Substitutions in a minibinder against ribosomal protein uS7

The target is uS7, a protein of the bacterial small ribosomal subunit.

Target sequence: MPRKRVIARREVLPDPKYGSVQLAKFITILMLSGKKSLAERIIYGALGRVSEKANQDPMDVLEKALENVRPLVEVKSRRVGGATYQVPVEVRPERRSTLAMRWLVEAARKRSEKSMDLRLAGELLDAHEGKGTAVKKREDTHRMAEANKAFAHYRW

The starting binder has 91 residues: ESEFERQLRRDMKKAKRAYKRAKKLAKGDEEKSEKADFLFNLIKKMFKIAMESDDEELANMAQIMFMTYFKELKAYVEELEAEADDDDDDQ

Predicted complex (target, then binder):
């Protein structure tokens, strides 16, 4: 039986339900315990709830939620003269999406709804409206970078 | 209010006192006054992030940076005090 060649660059196949590479990446991020079928059930359940509550295409809600959470800048620690500074750096585009997805999952896990699909739906709806814990994380990340903009020259 | 928040408020009061001292010592010198303002603005911004962030990692990072900038302000006050002593010795 021939084995398929493993592509050296990690390509993410589209998800089976919506045909979205972005959603497939989100499923991968949710798979902290390595169970893809559970992650798929959670995300598709969340998107179903989002669609019902927002009366919109859930993929449009998801894209807006991700846009509202994607950071443009962050800080990196750098040691200068025996002290550690937080140096502002631009976030690479691929990393912006990765961070937004991680922050949505982390924020959802802290919510009080009964199940993870309901927690993720609630966080997505809040982020779509420009609020919630993940959006606040983005805002605080930008505030940290802006506060330390005077140290941008320590970046190399 | 947590112990983290109470301790940070105590340190902020100390930072405010150090800032007032630096401004008094910098009276009449725009450059020195601007440096004191710069350090204290960093301290205020880190304090606000540490108190307001729901993210534990960001709050801890902000507290660490608050203490770093507070140490720099204290060192600057000591520098200004040494300069004031030298000026008093010069007749």
């Amino acid at each position: 039986m021939p084995r398929k060649r493993v592509i050296a660059r990690r390509e993410v196949l589209p998800d089976p339900k919506y045909g979205s590479v972005q959603l497939a990446k989100f499923i991968t991020i949710l798979m902290l315990s390595g169970k893809k079928s559970l992650a798929e059930r959670i995300i598709y359940g969340a998107l179903g709830r989002v669609s019902e509550k927002a009366n919109q295409d859930p993929m449009d809600v998801l894209e807006k939620a991700l846009e509202n959470v994607r950071p443009l800048v962050e800080v990196k620690s750098r040691r200068v003269g025996g002290a550690t500074y937080q140096v502002p750096v631009e976030v690479r585009p691929e990393r912006r999406s990765t961070l937004a997805m991680r922050w949505l999952v982390e924020a959802a896990r802290k919510r009080s709804e009964k199940s993870m699909d309901l927690r993720l739906a609630g966080e997505l709806l809040d982020a779509h409206e420009g609020k919630g814990t993940a959006v606040k994380k983005r805002e605080d990340t930008h505030r940290m970078a802006e506060a330390n903009k005077a140290f941008a020259h320590y970046r190399w | 209010e947590s112990e983290f928040e109470r301790q940070l408020r105590r340190d902020m009061k100390k930072a405010k006192r150090a800032y007032k001292r630096a401004k008094k010592l910098a009276k009449g010198d725009e450059e020195k006054s601007e440096k004191a303002d710069f350090l204290f603005n960093l301290i205020k911004k880190m304090f606000k992030i540490a108190m307001e962030s729901d993210d534990e990692e960001l709050a801890n990072m902000a507290q660490i940076m608050f203490m770093t900038y507070f140490k720099e302000l204290k060192a600057y006050v000591e520098e200004l005090e040494a300069e004031a002593d030298d000026d008093d010795d010069d007749q």

The site lies mainly along the target's last helix, running from charged K136, K137 and D140 to hydrophobic M144, A147 and F151, with strand residues Y85 and Q86 alongside. The binder faces it with helices 2 and 3 and their connecting loop. All structures and outcomes here are computed predictions for the interface, not measurements. Each candidate is made from, and compared with, the template, meaning the best design so far.

1. The first candidate carries S53N, in the binder's loop, where serine hydrogen-bonds to target D140. S53N is worth a look, because it is predicted to impair binding greatly. The binder can no longer be placed reliably on the target. Asparagine may fit this loop poorly, but there are no dependable contacts to confirm that.

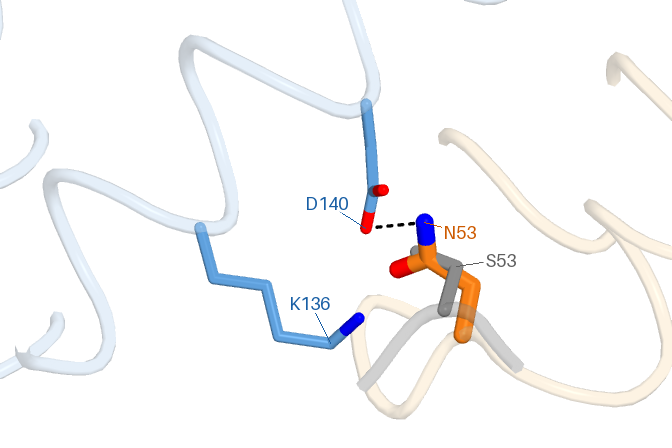
S53N near target K136 and D140, with the old side chain gray, the new one orange and target residues blue. Throughout, dashed lines are the polar contacts of just the one model drawn; the text counts only contacts that most of the models share.

2. E72K reverses a charge on helix 3, where the glutamate rests against target Y85 and hydrogen-bonds to it. With E72K in place, the binder is predicted to outperform the template. The pose shifts: binder K72 and L39 meet target F151, K35 reaches W156 and F38 reaches Y154. These aromatic contacts, aided by lysine's long hydrocarbon stem, probably outweigh the lost links from binder K45 to A147, E52 to R143 and S53 to D140. E72K is carried forward.

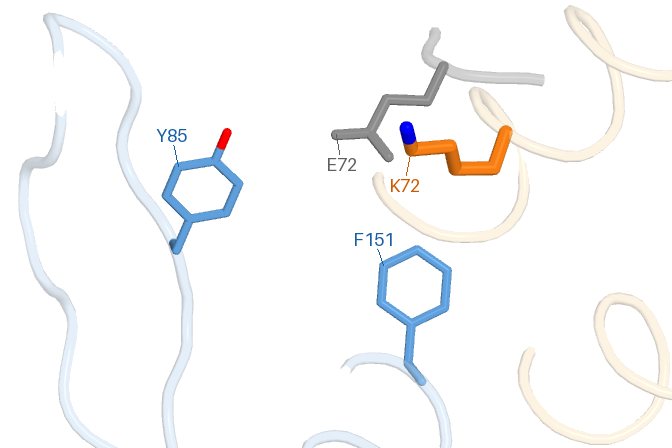
E72K with target Y85 and F151.

3. F38W enlarges a helix 2 residue that nestles among target A150, F151, Y154 and W156. Model output for F38W: greatly impaired binding. Tryptophan keeps the aromatic partners but misses A150, while binder L39 loses F151 and I49 loses D140. Binder Y69 gains a hydrogen bond to N148, yet the bulkier ring seems to unsettle the wider fit.

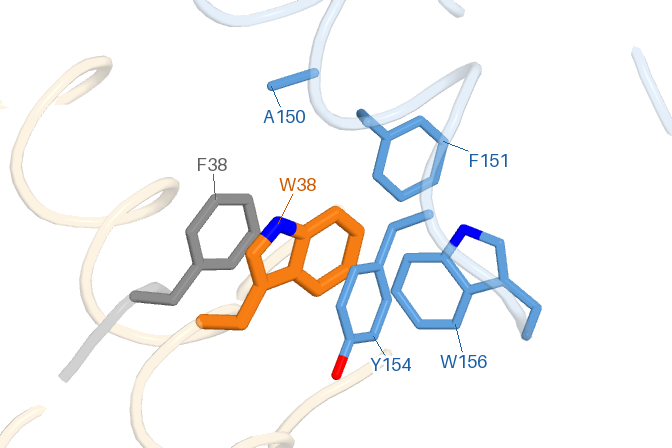
F38W with target A150, F151, Y154 and W156.

4. Another change is made to the binder at that ring-contacting phenylalanine: F38K. The predicted outcome for binding is a steep decline. Lysine finds no lasting partner, and binder L39, I49 and Y69 change as they do with tryptophan. In this template, the flexible, charged chain apparently cannot supply the support the ring gives.

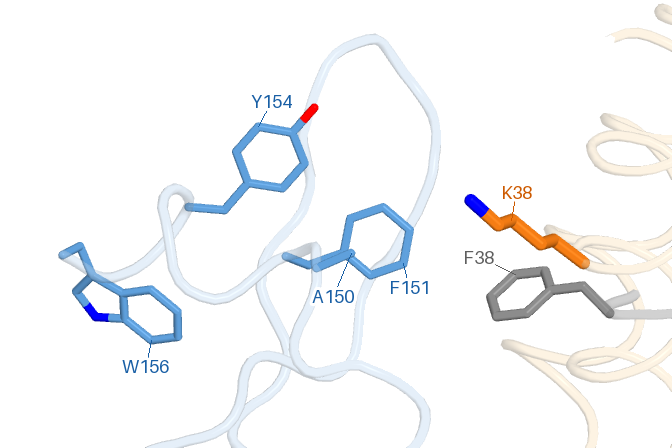
F38K with target A150, F151, Y154 and W156.

5. F38L swaps the same ring, with its hold on target A150 and the aromatic cluster, for a smaller hydrophobe. With F38L, the modelled complex seems much more loosely bound. Leucine retains Y154 and W156 but loses A150 and F151, and binder L39 and I49 again lose contacts. Hydrophobicity alone looks insufficient in these surroundings.

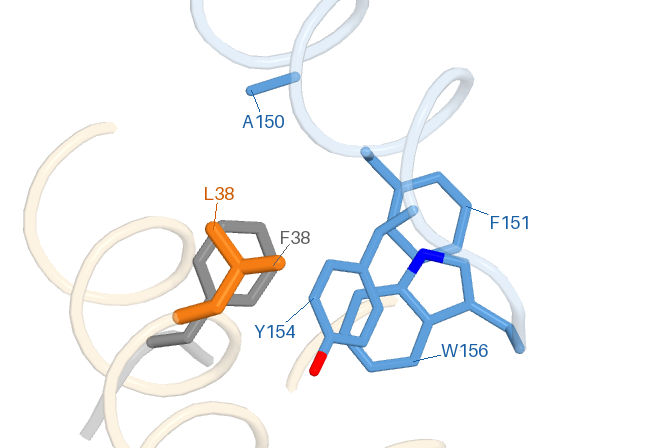
F38L with target A150, F151, Y154 and W156.

6. D54E lengthens a binder loop residue whose backbone hydrogen-bonds to target K110. D54E is instructive, because it barely moves predicted binding. The hydrogen bond persists, as one might expect when the side chain does not supply it, and binder K35 trades W156 for Y154. The template stays.

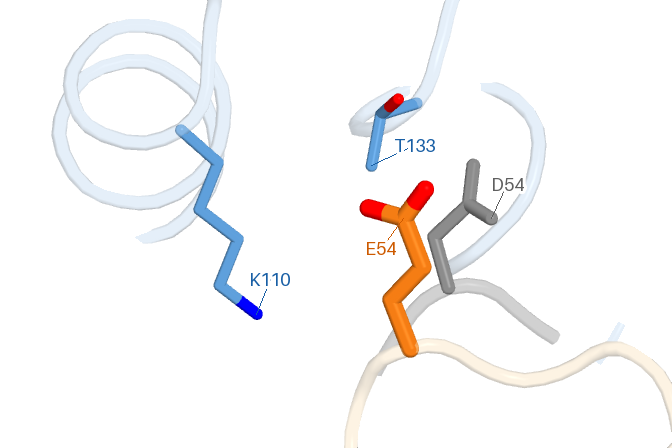
D54E with target K110 and T133.

7. L42I alters a helix 2 leucine lying against target A147 and F151. With L42I in place, the binder is predicted to underperform the template by a wide margin. Isoleucine keeps F151 but loses A147. It branches closer to the backbone than leucine, so it probably cannot fill the space beside the small alanine.

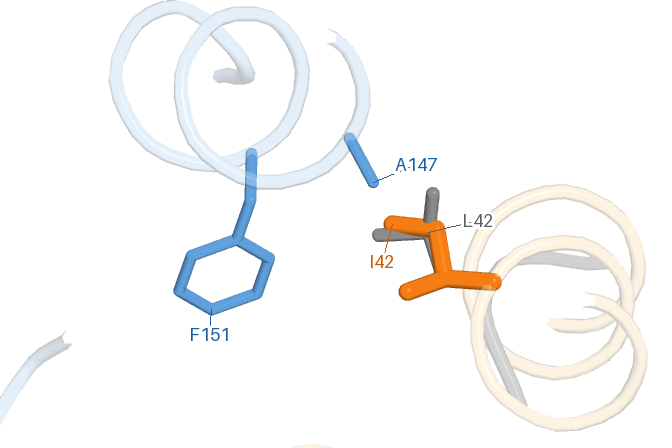
L42I with target A147 and F151.

8. This candidate combines L42I, E52R, L58H and Y69L. In the template, L42 touches target A147 and F151, E52 makes a backbone hydrogen bond to K136, L58 covers K137, D140 and M144, and Y69 meets F151. Model output for the set: greatly impaired binding. No trustworthy arrangement emerges. L42I is harmful alone and may contribute, but the other effects cannot be separated.

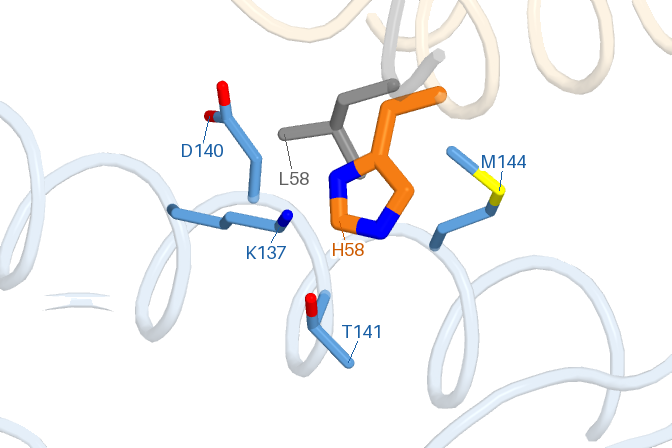
L58H with target K137, D140, T141 and M144.

9. The binder next receives K35R, F38L, I49S and D55N. K35 touches target W156, F38 the aromatic cluster, and I49 both D140 and M144, while D55 forms salt bridges with K110 and K137. The predicted outcome for binding is a sharp decline. The binder's position becomes uncertain. Shrinking hydrophobic side chains while neutralizing the loop's aspartate plausibly weakens both ends of the interface.

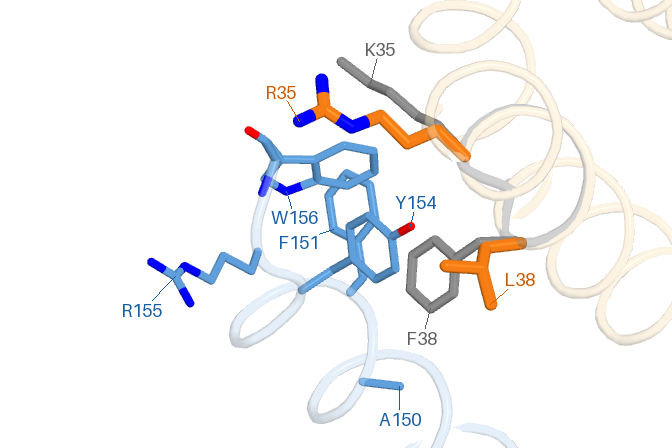
F38L and K35R overlaid on the template's pose, with target A150, F151, Y154, R155 and W156.

10. E56T changes a helix 3 residue with no persistent partner on the target. With E56T, the modelled complex seems about as tightly bound. Threonine also stays clear of the target, which likely explains the indifference, although binder Y69 picks up contacts with A147 and the backbone of N148. The template is unchanged.

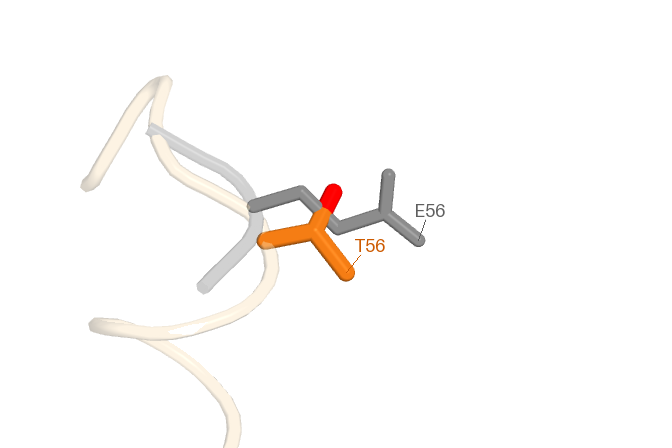
E56T, with no target residue near enough to draw.

11. Y69F removes the hydroxyl from a helix 3 ring that leans on target F151. Y69F deserves a look, because it is predicted to improve binding. Phenylalanine keeps F151 and adds A147, and binder K35 gains Y154. Without a polar tip needing a hydrogen-bond partner, the ring probably settles more easily onto this nonpolar patch. Y69F joins E72K in the template.

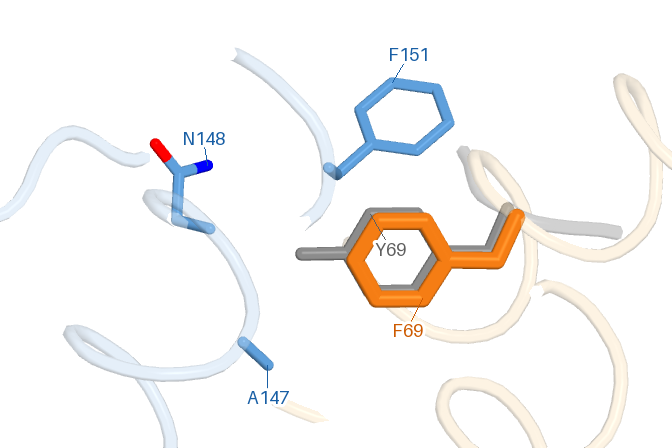
Y69F with target A147, N148 and F151.

12. F38W, L42A, E52D and L58Q come together. F38 sits in the target's aromatic cluster, L42 touches A147 and F151, E52 grazes K136, and L58 spans K137, D140 and M144. With these in place, the binder is predicted to fall far short of the template. It has no well-defined placement. An oversized ring next to a cavity left by alanine could be responsible, though no substitution is isolated here.

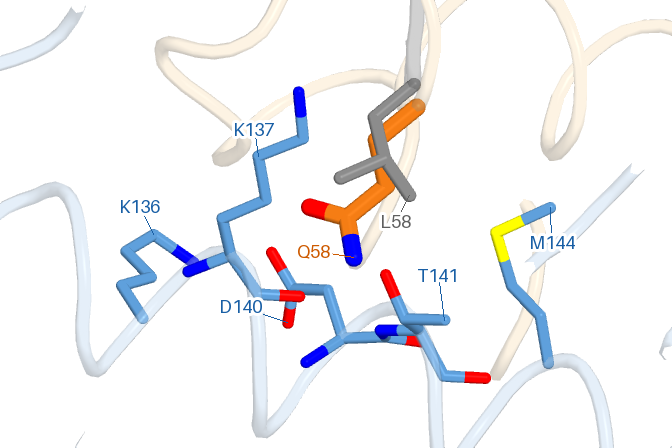
L58Q overlaid on the template's pose, with target K136, K137, D140, T141 and M144.

13. The next candidate carries L39I, E52D, D54Q and L58F. L39 touches target F151 and W156, E52 brushes K136, D54 brushes K110 and T133, and L58 covers K137, D140 and M144. Model output for this group: essentially unaltered binding. Binder D52 forms a salt bridge with K136, Q54 makes a backbone hydrogen bond to K110, and F58 adds T141, but I39 loses F151. Gains and losses may cancel, and nothing is carried forward.

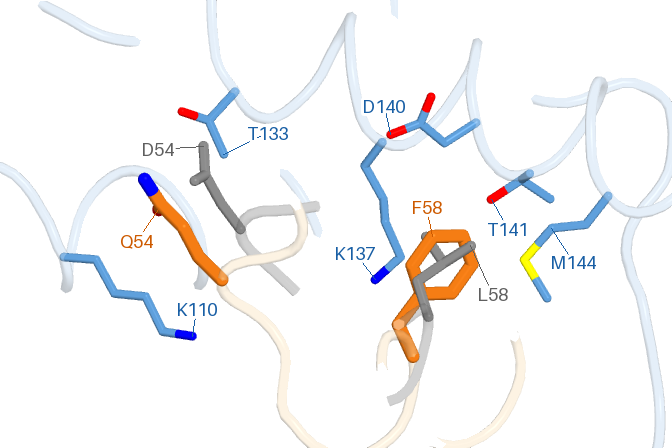
L58F and D54Q with target K110, T133, K137, D140, T141 and M144.

14. The binder now takes F38K, N41D, I64S and K72R. F38 contacts target A150 and the aromatic cluster, N41 has no regular partner, I64 touches Q86, and K72 lies against F151 and W156. The predicted outcome for binding is no appreciable change. Binder K38 touches only Y154, D41 stays unengaged and S64 skims Q86, while R72 keeps both rings and hydrogen-bonds to the backbone of W156. F38K is tolerated here, unlike in candidate 4, perhaps thanks to F69 or the accompanying substitutions. The template stays.

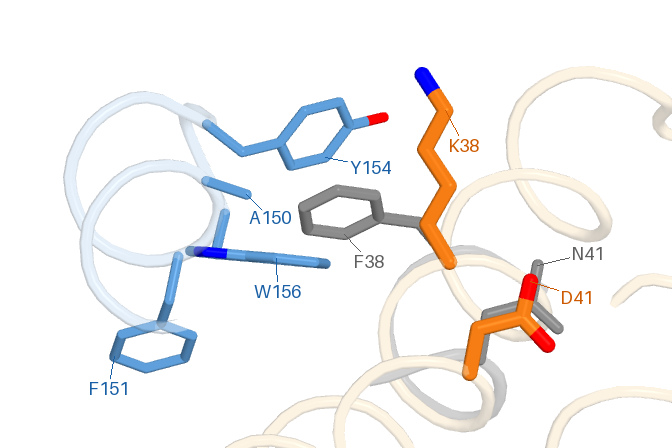
F38K and N41D with target A150, F151, Y154 and W156.

15. F38K is combined with E52D, L58T and M61Q. Besides F38's aromatic contacts, the template has E52 grazing target K136, L58 over K137, D140 and M144, and M61 against V75 and Q86. With this set, the modelled complex seems more tightly bound. Binder K38 touches Y154, D52 still grazes K136, T58 keeps only D140, Q61 turns to M144, and E57 gains a salt bridge with K137. Smaller, polar threonine may make room for that charge pair, but no single substitution can be credited. All four enter the template.

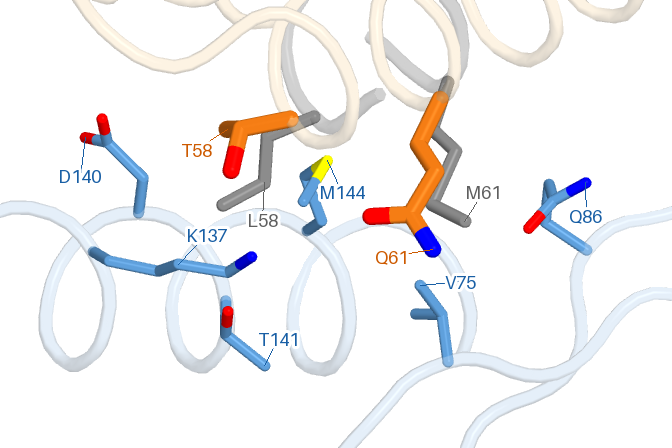
M61Q and L58T with target V75, Q86, K137, D140, T141 and M144.

16. This candidate has L39I, D55S, Q61E and F69L. L39 touches target F151 and W156, D55 pairs with K110 and K137, Q61 rests on M144, and F69 covers A147 and F151. The combination is informative, because it is predicted to impair binding severely. Binder S55 forms no salt bridges, I39 loses F151, L69 loses A147 and M65 loses Q86, while E61 stays on M144. Weaker charge pairing and thinner hydrophobic coverage probably act together.

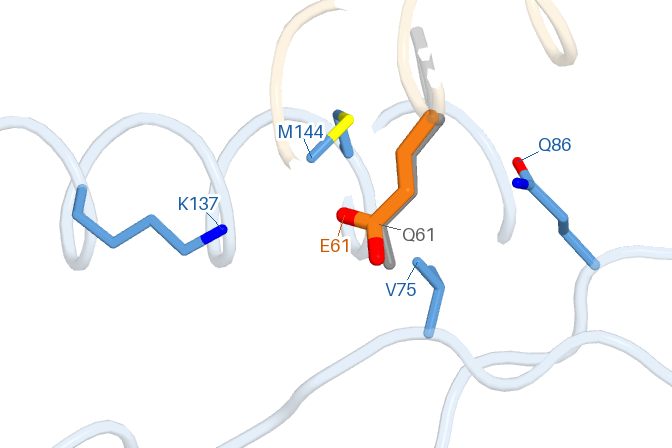
Q61E with target V75, Q86, K137 and M144.

17. L39M, L42A, T58I and Q61D are introduced together. L39 touches target F151 and W156, L42 touches those and A147, T58 meets D140, and Q61 meets M144. With these in place, the binder is predicted to trail the template badly. Binder M39 and A42 keep only F151, and T68 loses it. I58 adds K137 and M144, and D61 hydrogen-bonds to Q86, but these gains apparently cannot offset the lost cover over A147 and W156.

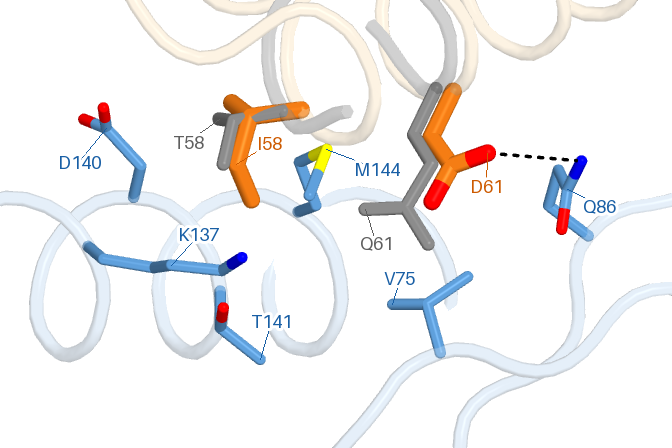
T58I and Q61D with target V75, Q86, K137, D140, T141 and M144.

The best design is candidate 15, carrying F38K, E52D, L58T, M61Q, Y69F and E72K. It has a confidently modelled interface and is predicted to bind far better than the starting design.

Final sequence: ESEFERQLRRDMKKAKRAYKRAKKLAKGDEEKSEKADKLFNLIKKMFKIAMDSDDEETANQAQIMFMTFFKKLKAYVEELEAEADDDDDDQ

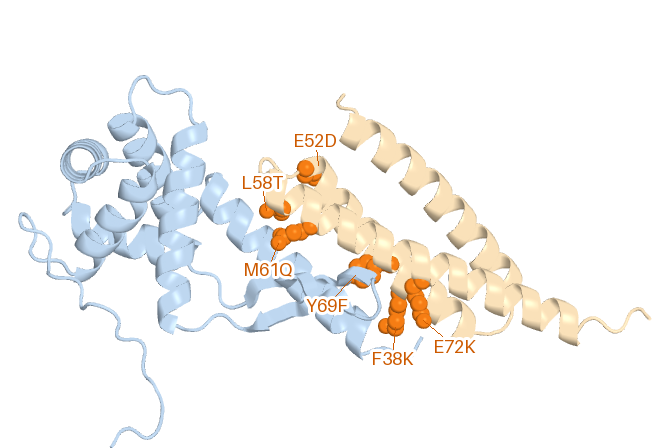
The final complex, with the target pale blue, the binder pale orange and side chains that differ from the start as orange spheres.

The predictions favor close hydrophobic coverage of target M144, A147, F151 and W156. Binder L39, M46, I49 and M65 contribute, along with leucine at 42 and phenylalanine rather than tyrosine at 69. Position 72 suits a long, positive side chain lying against the target's aromatic rings. At the charged end, the models favor acidic D55 facing target K110 and K137 and E57 facing K137, with polar T58 and Q61 nearby, though that pair is supported only as part of a group. Positions 54 and 56 accept the changes tried.

The predictions argue against shortening L42 or moving its branch point, and against asparagine at 53 in the starting design. They also caution against removing the charge at 55, although this is only tested alongside other substitutions. Position 38 depends on context: every lone replacement of phenylalanine is predicted to be costly, yet lysine is accommodated in combinations that include F69.